A binder for this site on a Pseudomonadota response regulator must cover exposed hydrocarbon and tyrosine rings while accommodating the acidic side chains around them. Burying the former is generally rewarding, whereas stripping water from the latter is costly unless a polar partner takes its place.

The target sequence was: MTTDSLRDRRILIVEDEYLIAEYLQSELEDAGAVVAGMAANIDDALRLLENNPTLDAAILDVNLGGEMVFPLADQLLERGVPFIFTTGYDASSIPARYATAVRCEKPYNTEAMLNAIRRVIARRA

The starting design, an 82-residue minibinder, was: QEESREEQERELAERLRRLYEHFIKYAAEIIEELEELEEEEEDEEDEEEKEKKKEYLIAEFEFLKDIFVHLVRKVLREIARQ

Predicted structure:
């Protein structure tokens, strides 16, 4: 029995820092996932969401260069796409409507990030 | 066949160059912010907040450094496999 729970899962990455986005893509692909798209801002992410009707999950950096990700998170909720938040060092405020959202605080390692994604995918089922 | 291998090597070298350029860019921005904080004169209460900001900047650098090293090692391992 294989436990490769990320195999062929389609993941959207929303992250404005190039190195972090490359890291996430590389580690997700090594785990067998498909990175369906990468966006550095909310407008690009919304376009990717529109063009990818089969997303299994998303990774959302809370602070996208000063732009807060929560309007995008609202769209993902509306469409039933699970997600995790990643948060920076200054512990950005997360609205009460997302108090129970799964989050990874930076710095995180590969296994912590992958496990967070696995959790939100499994909860959807 | 020889052209395909050379193209792969060129692509991997380009990936390394992009990783390096972005790391240097972000590192320079963090260093600049640290220098600006060092030049600020603050009251005792603001000094604690200044030190907290310095700690965040150092942690941000360490995180980006670890990611950079990780990505470079993966590219180098891929090259070594060829």
């Amino acid at each position: 029995m294989t436990t490769d729970s990320l195999r062929d899962r389609r993941i959207l990455i929303v992250e404005d820092e190039y190195l972090i986005a490359e890291y996430l893509q590389s580690e997700l692909e090594d785990a067998g996932a498909v990175v369906a798209g990468m966006a550095a801002n909310i407008d690009d992410a919304l376009r990717l969401l529109e063009n990818n009707p089969t997303l299994d999950a998303a990774i959302l950096d809370v602070n996208l260069g000063g732009e807060m990700v929560f309007p995008l998170a609202d769209q993902l909720l509306e469409r039933g796409v699970p997600f995790i938040f990643t948060t920076g060092y200054d512990a950005s405020s997360i609205p009460a409507r997302y108090a129970t959202a799964v989050r990874c605080e930076k710095p995180y390692n590969t296994e912590a990030m992958l496990n967070a994604i696995r959790r939100v995918i499994a909860r959807r089922a | 066949q020889e052209e395909s291998r050379e193209e792969q090597e060129r692509e991997l070298a380009e990936r390394l160059r992009r990783l390096y350029e972005h790391f240097i860019k972000y590192a320079a921005e963090i260093i600049e912010e640290l220098e600006e904080l060092e030049e600020e004169e603050e009251d005792e209460e603001d000094e604690e907040e200044k030190e907290k900001k310095k700690e965040y900047l150092i942690a941000e650098f360490e995180f980006l450094k670890d990611i950079f090293v990780h990505l470079v090692r993966k590219v180098l391992r891929e090259i070594a496999r060829q």

All structures and binding outcomes described here are computational predictions, and none comes from an assay.

On the target, helical Leu19, Ile20 and Tyr23 formed a largely nonpolar patch, bordered by Glu17, Glu22, Glu27 and Asp30 and flanked by loops bearing Tyr89 and Lys106 to Tyr108. The binder's first helix lay against target Tyr18 and Leu19, while its second ran from Tyr89 across the patch to Asp30. Each trial altered the template, meaning the best binder found so far, and was compared with it.

The first trial combined Leu19Phe, Ile67Leu and Lys74Met. Binder Leu19 had touched the target's Leu19, and Ile67 the nonpolar patch. Lys74 had hydrogen-bonded to target Ser26 and formed salt bridges with Glu27 and Asp30. The prediction was a regression, and the template was kept. Phe19 added target Tyr18 and Glu22, but Leu67 lost target Leu19, and Met74 only grazed Ser26. Losing the salt bridges was a plausible cost, though it was not isolated.

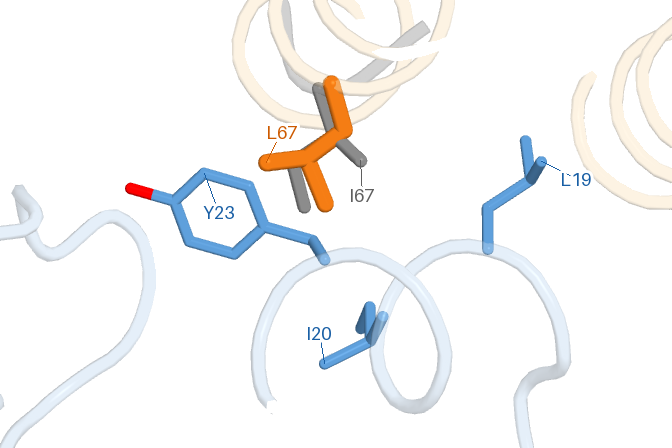
Ile67Leu beside target Leu19, Ile20 and Tyr23, with the old side chain gray, the new one orange and target residues blue. Each close-up shows one of several predicted models, with close polar atoms joined by dashes; the discussion ignores those that don't recur across predictions.

The second trial paired Tyr56His with Ile67Phe. Tyr56 had rested against target Tyr89, and Ile67 against target Leu19, Ile20 and Tyr23. This variant was predicted to bind less strongly than the template. His56 added target Asp90, while Phe67 exchanged target Leu19 for Tyr108. The first helix also lost some of its hold on target Leu19, so the new contacts may not have repaid those surrendered.

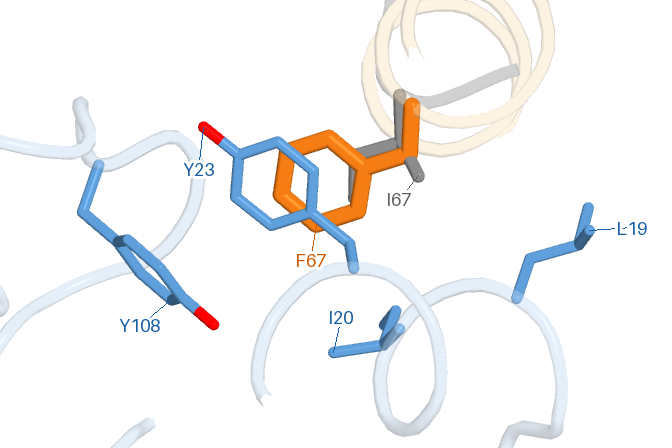
Ile67Phe with target Leu19, Ile20, Tyr23 and Tyr108.

Next came Leu71Glu, replacing a side chain that touched target Glu22 and Tyr23. The substitution was computed to be unfavorable for binding. Glu71 still met Tyr23 but placed its carboxylate near target Glu27, where repulsion probably compounded the loss of nonpolar surface.

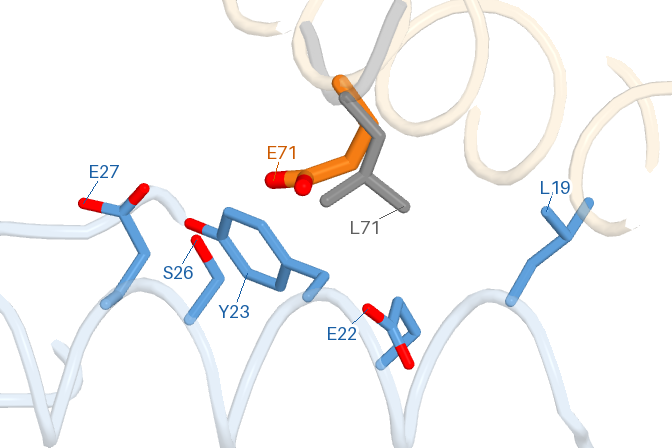
Leu71Glu among target Leu19, Glu22, Tyr23, Ser26 and Glu27.

The fourth trial returned to the nonpolar patch with Ile67Arg. Placed in the template, it was predicted to be unfavorable to binding. Arg67 kept target Tyr23 and hydrogen-bonded to the backbone of Tyr108, but abandoned target Leu19 and Ile20. The polar bond seemed poor compensation for that hydrocarbon contact. Every replacement tried here had lost target Leu19, suggesting that isoleucine's branched shape mattered.

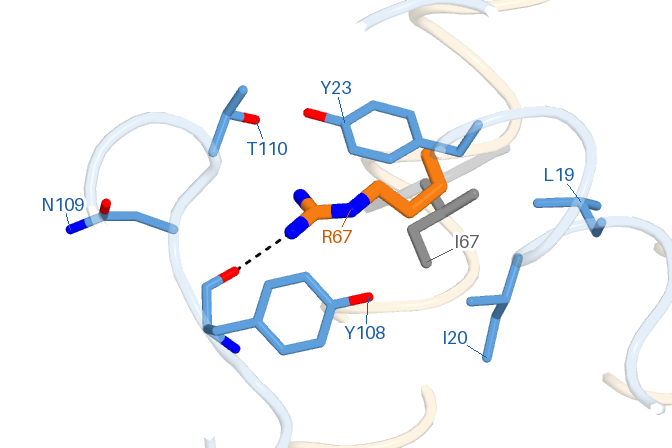
Ile67Arg with target Leu19, Ile20, Tyr23 and Tyr108 to Thr110.

Phe63Met and Leu71Tyr were then tried together. Phe63 had lain among target Ile20, Lys106, Pro107 and Tyr108, and Leu71 against Glu22 and Tyr23. The modelled association deteriorated greatly. Met63 retained only Lys106 and Pro107, while Tyr71 left its former partners for target Ser26. Weakening separate nonpolar anchors at once could explain so large a decline.

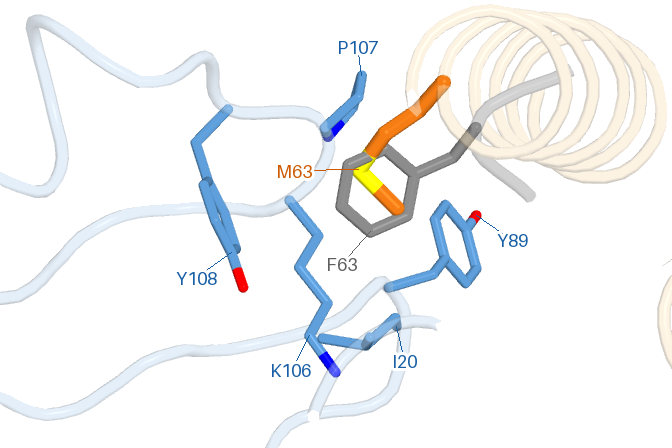
Phe63Met with target Ile20, Tyr89, Lys106, Pro107 and Tyr108.

The sixth trial combined Leu19Ser, Tyr56Arg and Lys74Leu, at positions that had engaged target Leu19, Tyr89 and the acidic Glu27 and Asp30, respectively. The computed result was a regression from the template. Ser19 and Leu74 hardly reached the target. New salt bridges, from Arg56 to target Asp90 and from binder Arg77 to Asp30, apparently could not offset the combined losses.

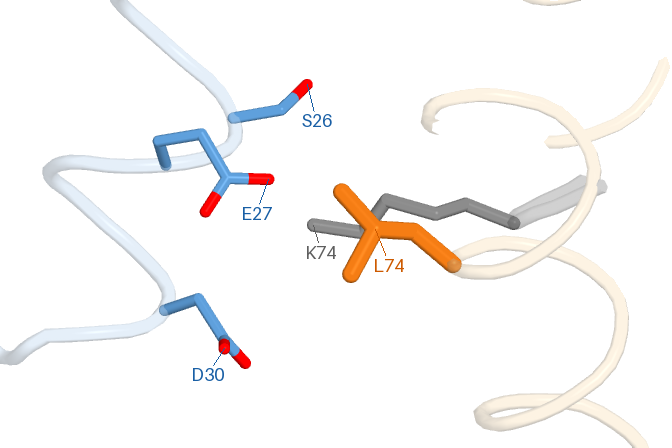
Lys74Leu opposite target Ser26, Glu27 and Asp30.

Phe63Glu changed the ring lying between target Ile20 and the Lys106 loop. The variant was expected to bind less strongly than the template. Glu63 merely brushed Lys106 and Tyr108 and formed no salt bridge. This hollow seemed to call for a broad nonpolar surface, despite its neighboring lysine.

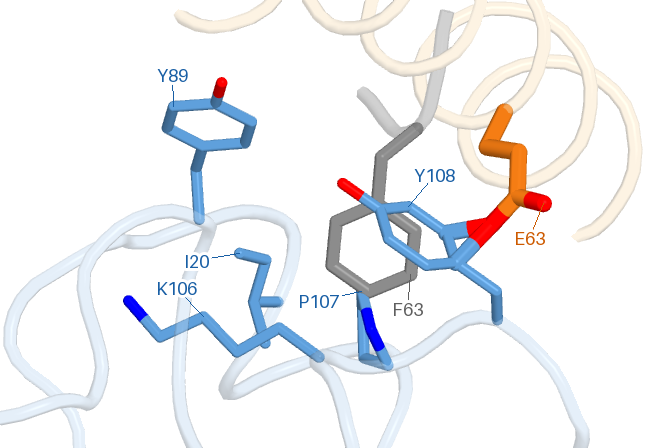
Phe63Glu with target Ile20, Tyr89, Lys106, Pro107 and Tyr108.

The eighth trial placed Phe63Trp in the same hollow. It was predicted to be favorable for binding, and the variant became the template. Trp63 preserved the contacts with target Ile20, Lys106, Pro107 and Tyr108 and added a hydrogen bond to the Tyr108 backbone. Unlike Arg67, it gained this bond without sacrificing its own packing, probably because indole combines a broad face with an NH donor. Binder Glu49 and Lys53 also engaged target Tyr89, although the first helix lost some contacts.

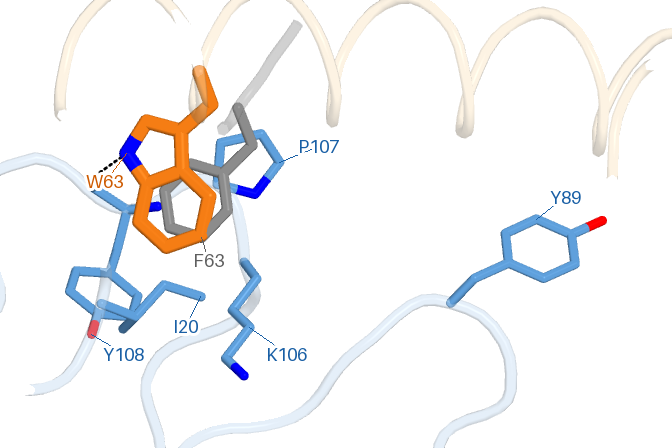
Phe63Trp with target Ile20, Tyr89, Lys106, Pro107 and Tyr108.

Tyr56Trp followed, replacing a residue that touched target Tyr89 and hydrogen-bonded to its backbone. In the new template it appeared inconsequential for predicted binding and was not retained. Trp56 lay against target Gly88 and Tyr89 and bonded to the Lys106 backbone instead, apparently an even exchange.

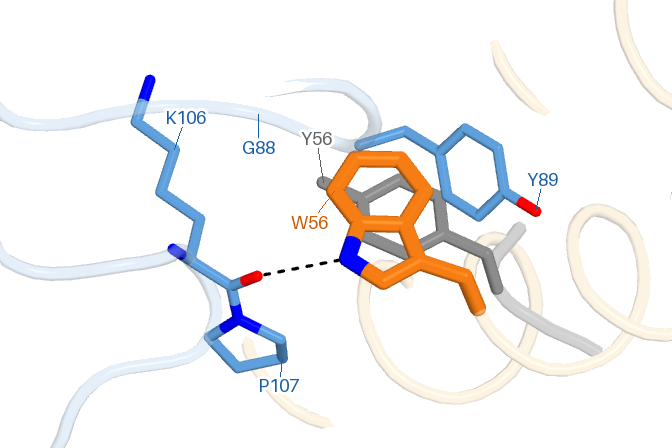
Tyr56Trp with target Gly88, Tyr89, Lys106 and Pro107.

The tenth trial altered the first helix with Leu19Tyr and Tyr26Asp. The old residues had touched target Leu19 and Glu17, respectively. The modelled association improved, and both substitutions were carried forward. Tyr19 spread over target Tyr18, Leu19 and Glu22 and hydrogen-bonded to Glu22, while binder His22 regained target Leu19. Asp26 sat near the like-charged Glu17, hardly an obvious benefit. Tyr19 was thus the likelier contributor, though neither was tested alone.

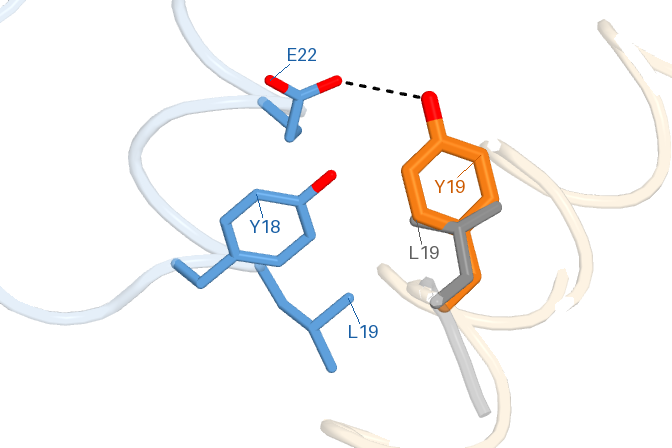
Leu19Tyr against target Tyr18, Leu19 and Glu22.

Lys53Val was next combined with Trp63Tyr. Lys53 had leaned on target Tyr89, and Trp63 had filled the hollow beside Tyr108. The prediction was a regression, so the template stood. Val53 made no lasting contact, and Tyr63 kept only target Ile20 and Pro107, losing the backbone hydrogen bond. Either change could have been responsible, but an aromatic ring alone did not reproduce the indole's contacts.

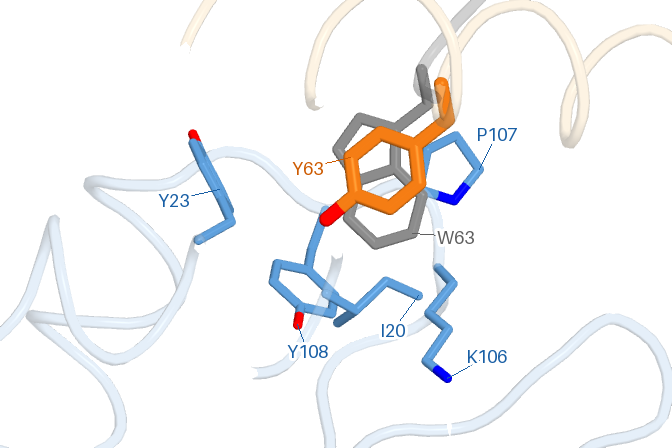
Trp63Tyr with target Ile20, Tyr23, Lys106, Pro107 and Tyr108.

The twelfth trial revisited Tyr56Trp, with the tyrosine now touching target Gly88 as well as Tyr89. The variant was predicted to bind about as strongly as the template and was set aside. Again the backbone hydrogen bond moved from target Tyr89 to Lys106, with no evident net gain.

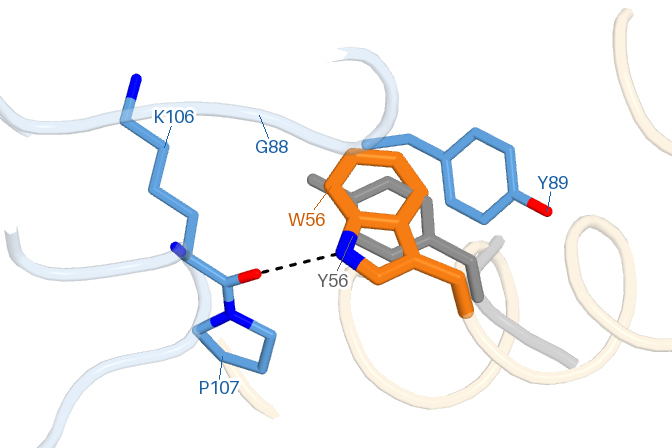
Tyr56Trp beside target Gly88, Tyr89, Lys106 and Pro107.

Lys52Arg changed a residue that only skimmed target Tyr89. It was computed to be neutral for binding and was not kept. Arg52 remained just as peripheral, as might be expected when one long cation replaces another at the rim.

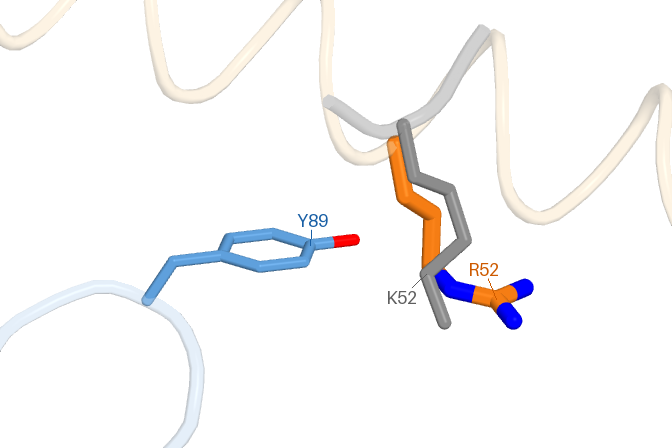
Lys52Arg near target Tyr89.

The fourteenth trial joined Arg15Lys to Tyr56Trp. Arg15 had no persistent partner, while Tyr56 met target Gly88 and Tyr89. Placed in the template, the pair was predicted to be inconsequential, and neither was adopted. Lys15 stayed out of the interface, and Trp56 repeated its exchange of hydrogen bonds.

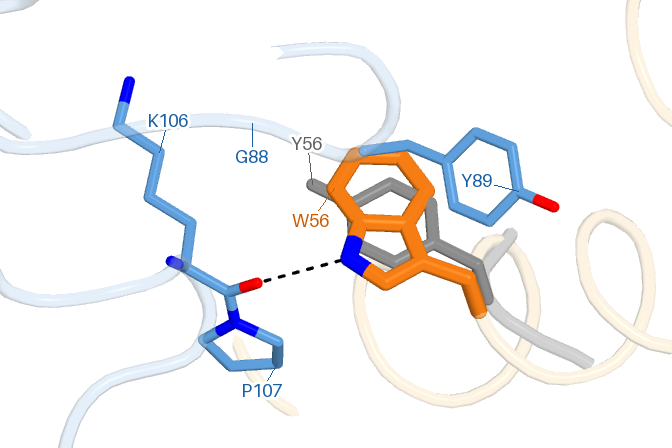
Tyr56Trp among target Gly88, Tyr89, Lys106 and Pro107.

Lys53Arg and Phe61Tyr came next. Lys53 had touched target Tyr89, whereas Phe61 lay outside the interface. The modelled association held, and the template was unchanged. Arg53 still met Tyr89 and Tyr61 found no partner, so these conservative substitutions probably presented much the same surface.

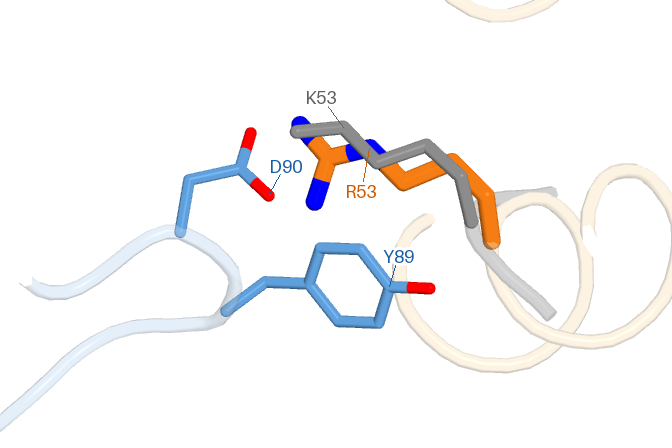
Lys53Arg near target Tyr89 and Asp90.

The sixteenth trial combined Tyr56Trp, Glu60Tyr and Gln82Leu. Tyr56 had engaged target Gly88 and Tyr89, while neither Glu60 nor the terminal Gln82 had a lasting contact in the template. The prediction was an improvement, and all three were carried forward. Trp56 now lay against target Lys106 as well as bonding to its backbone. Tyr60 reached target Ile20 and Lys106, and binder Leu64 shifted from target Leu19 to Ile20. Since Trp56 alone had been neutral and Leu82 made no contact, the likeliest explanation was that Tyr60 filled unused space, perhaps in concert with Trp56. It was not tested separately.

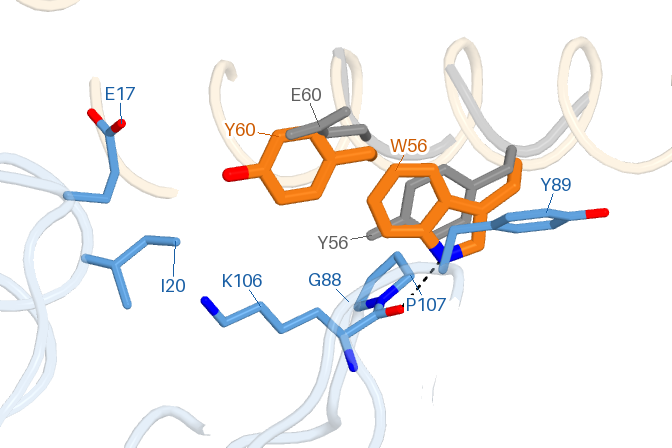
Tyr56Trp and Glu60Tyr with target Glu17, Ile20, Gly88, Tyr89, Lys106 and Pro107.

Leu71Tyr was then tried alone, replacing a leucine that now touched target Leu19 and Glu22. The variant was predicted to bind less strongly and was discarded. Tyr71 turned toward target Tyr23 and Ser26 and hydrogen-bonded to Glu27, while binder His70 lost its own contacts with Tyr23 and Glu27. The ring seemed to displace a neighbor while vacating the leucine's place. As with Glu71, a compact nonpolar residue appeared to fit better.

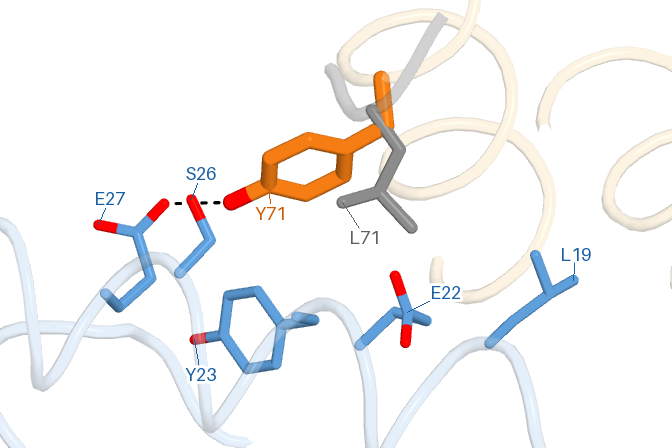
Leu71Tyr among target Leu19, Glu22, Tyr23, Ser26 and Glu27.

The eighteenth trial paired Gln8Arg, outside the interface, with Leu64Ile, whose leucine touched target Ile20. The pair was computed to be neutral for binding and was not adopted. Arg8 found no partner and Ile64 kept Ile20, suggesting that either isomer served, although binder Tyr60 lost target Lys106.

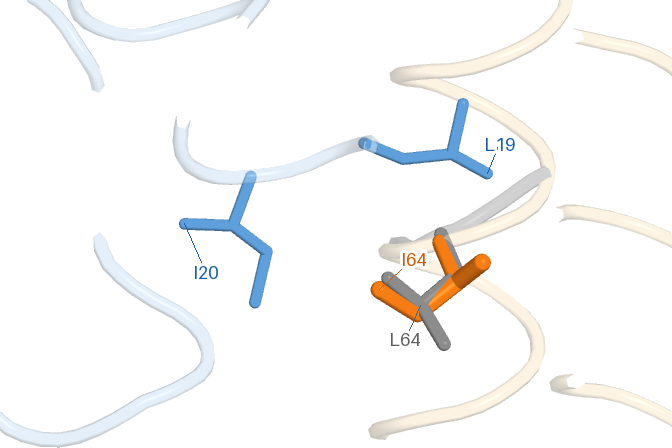
Leu64Ile beside target Leu19 and Ile20.

The best design was therefore the template from the sixteenth trial, carrying Leu19Tyr, Tyr26Asp, Tyr56Trp, Glu60Tyr, Phe63Trp and Gln82Leu. It was predicted to bind far better than the starting design, and its interface was modelled with confidence.

Its sequence was: QEESREEQERELAERLRRYYEHFIKDAAEIIEELEELEEEEEDEEDEEEKEKKKEWLIAYFEWLKDIFVHLVRKVLREIARL

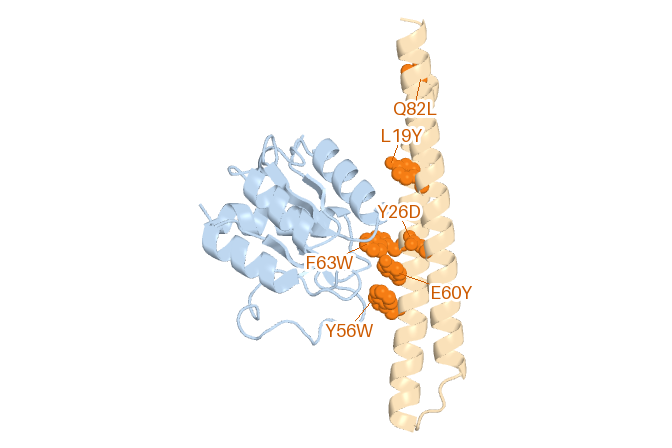
The final complex, with the target pale blue, the binder pale orange and side chains that differ from the start shown as orange spheres.

Against this target, the predictions favored a nonpolar core with polar bonds added at its edges. The clearest preference was for tryptophan at binder position 63, covering target Ile20 and the Lys106 loop while bonding to the Tyr108 backbone. Beside it they favored aromatic residues at 56 and 60, and on the first helix a tyrosine at 19 reaching target Glu22, although these gains came only in combinations. Compact aliphatic side chains suited binder positions 64, 67 and 71, over target Leu19, Ile20 and Tyr23. At the acidic edge, the best design kept His70 bonded to target Glu27 and Lys74 paired with Asp30.

The predictions disfavored glutamate at binder positions 63 and 71, arginine at 67 and a bulky tyrosine at 71, and both variants that made position 74 nonpolar fared worse. Conservative changes at the rim made little difference. Above all, a new hydrogen bond or salt bridge tended to accompany better predicted binding only when the nonpolar contacts around it were preserved.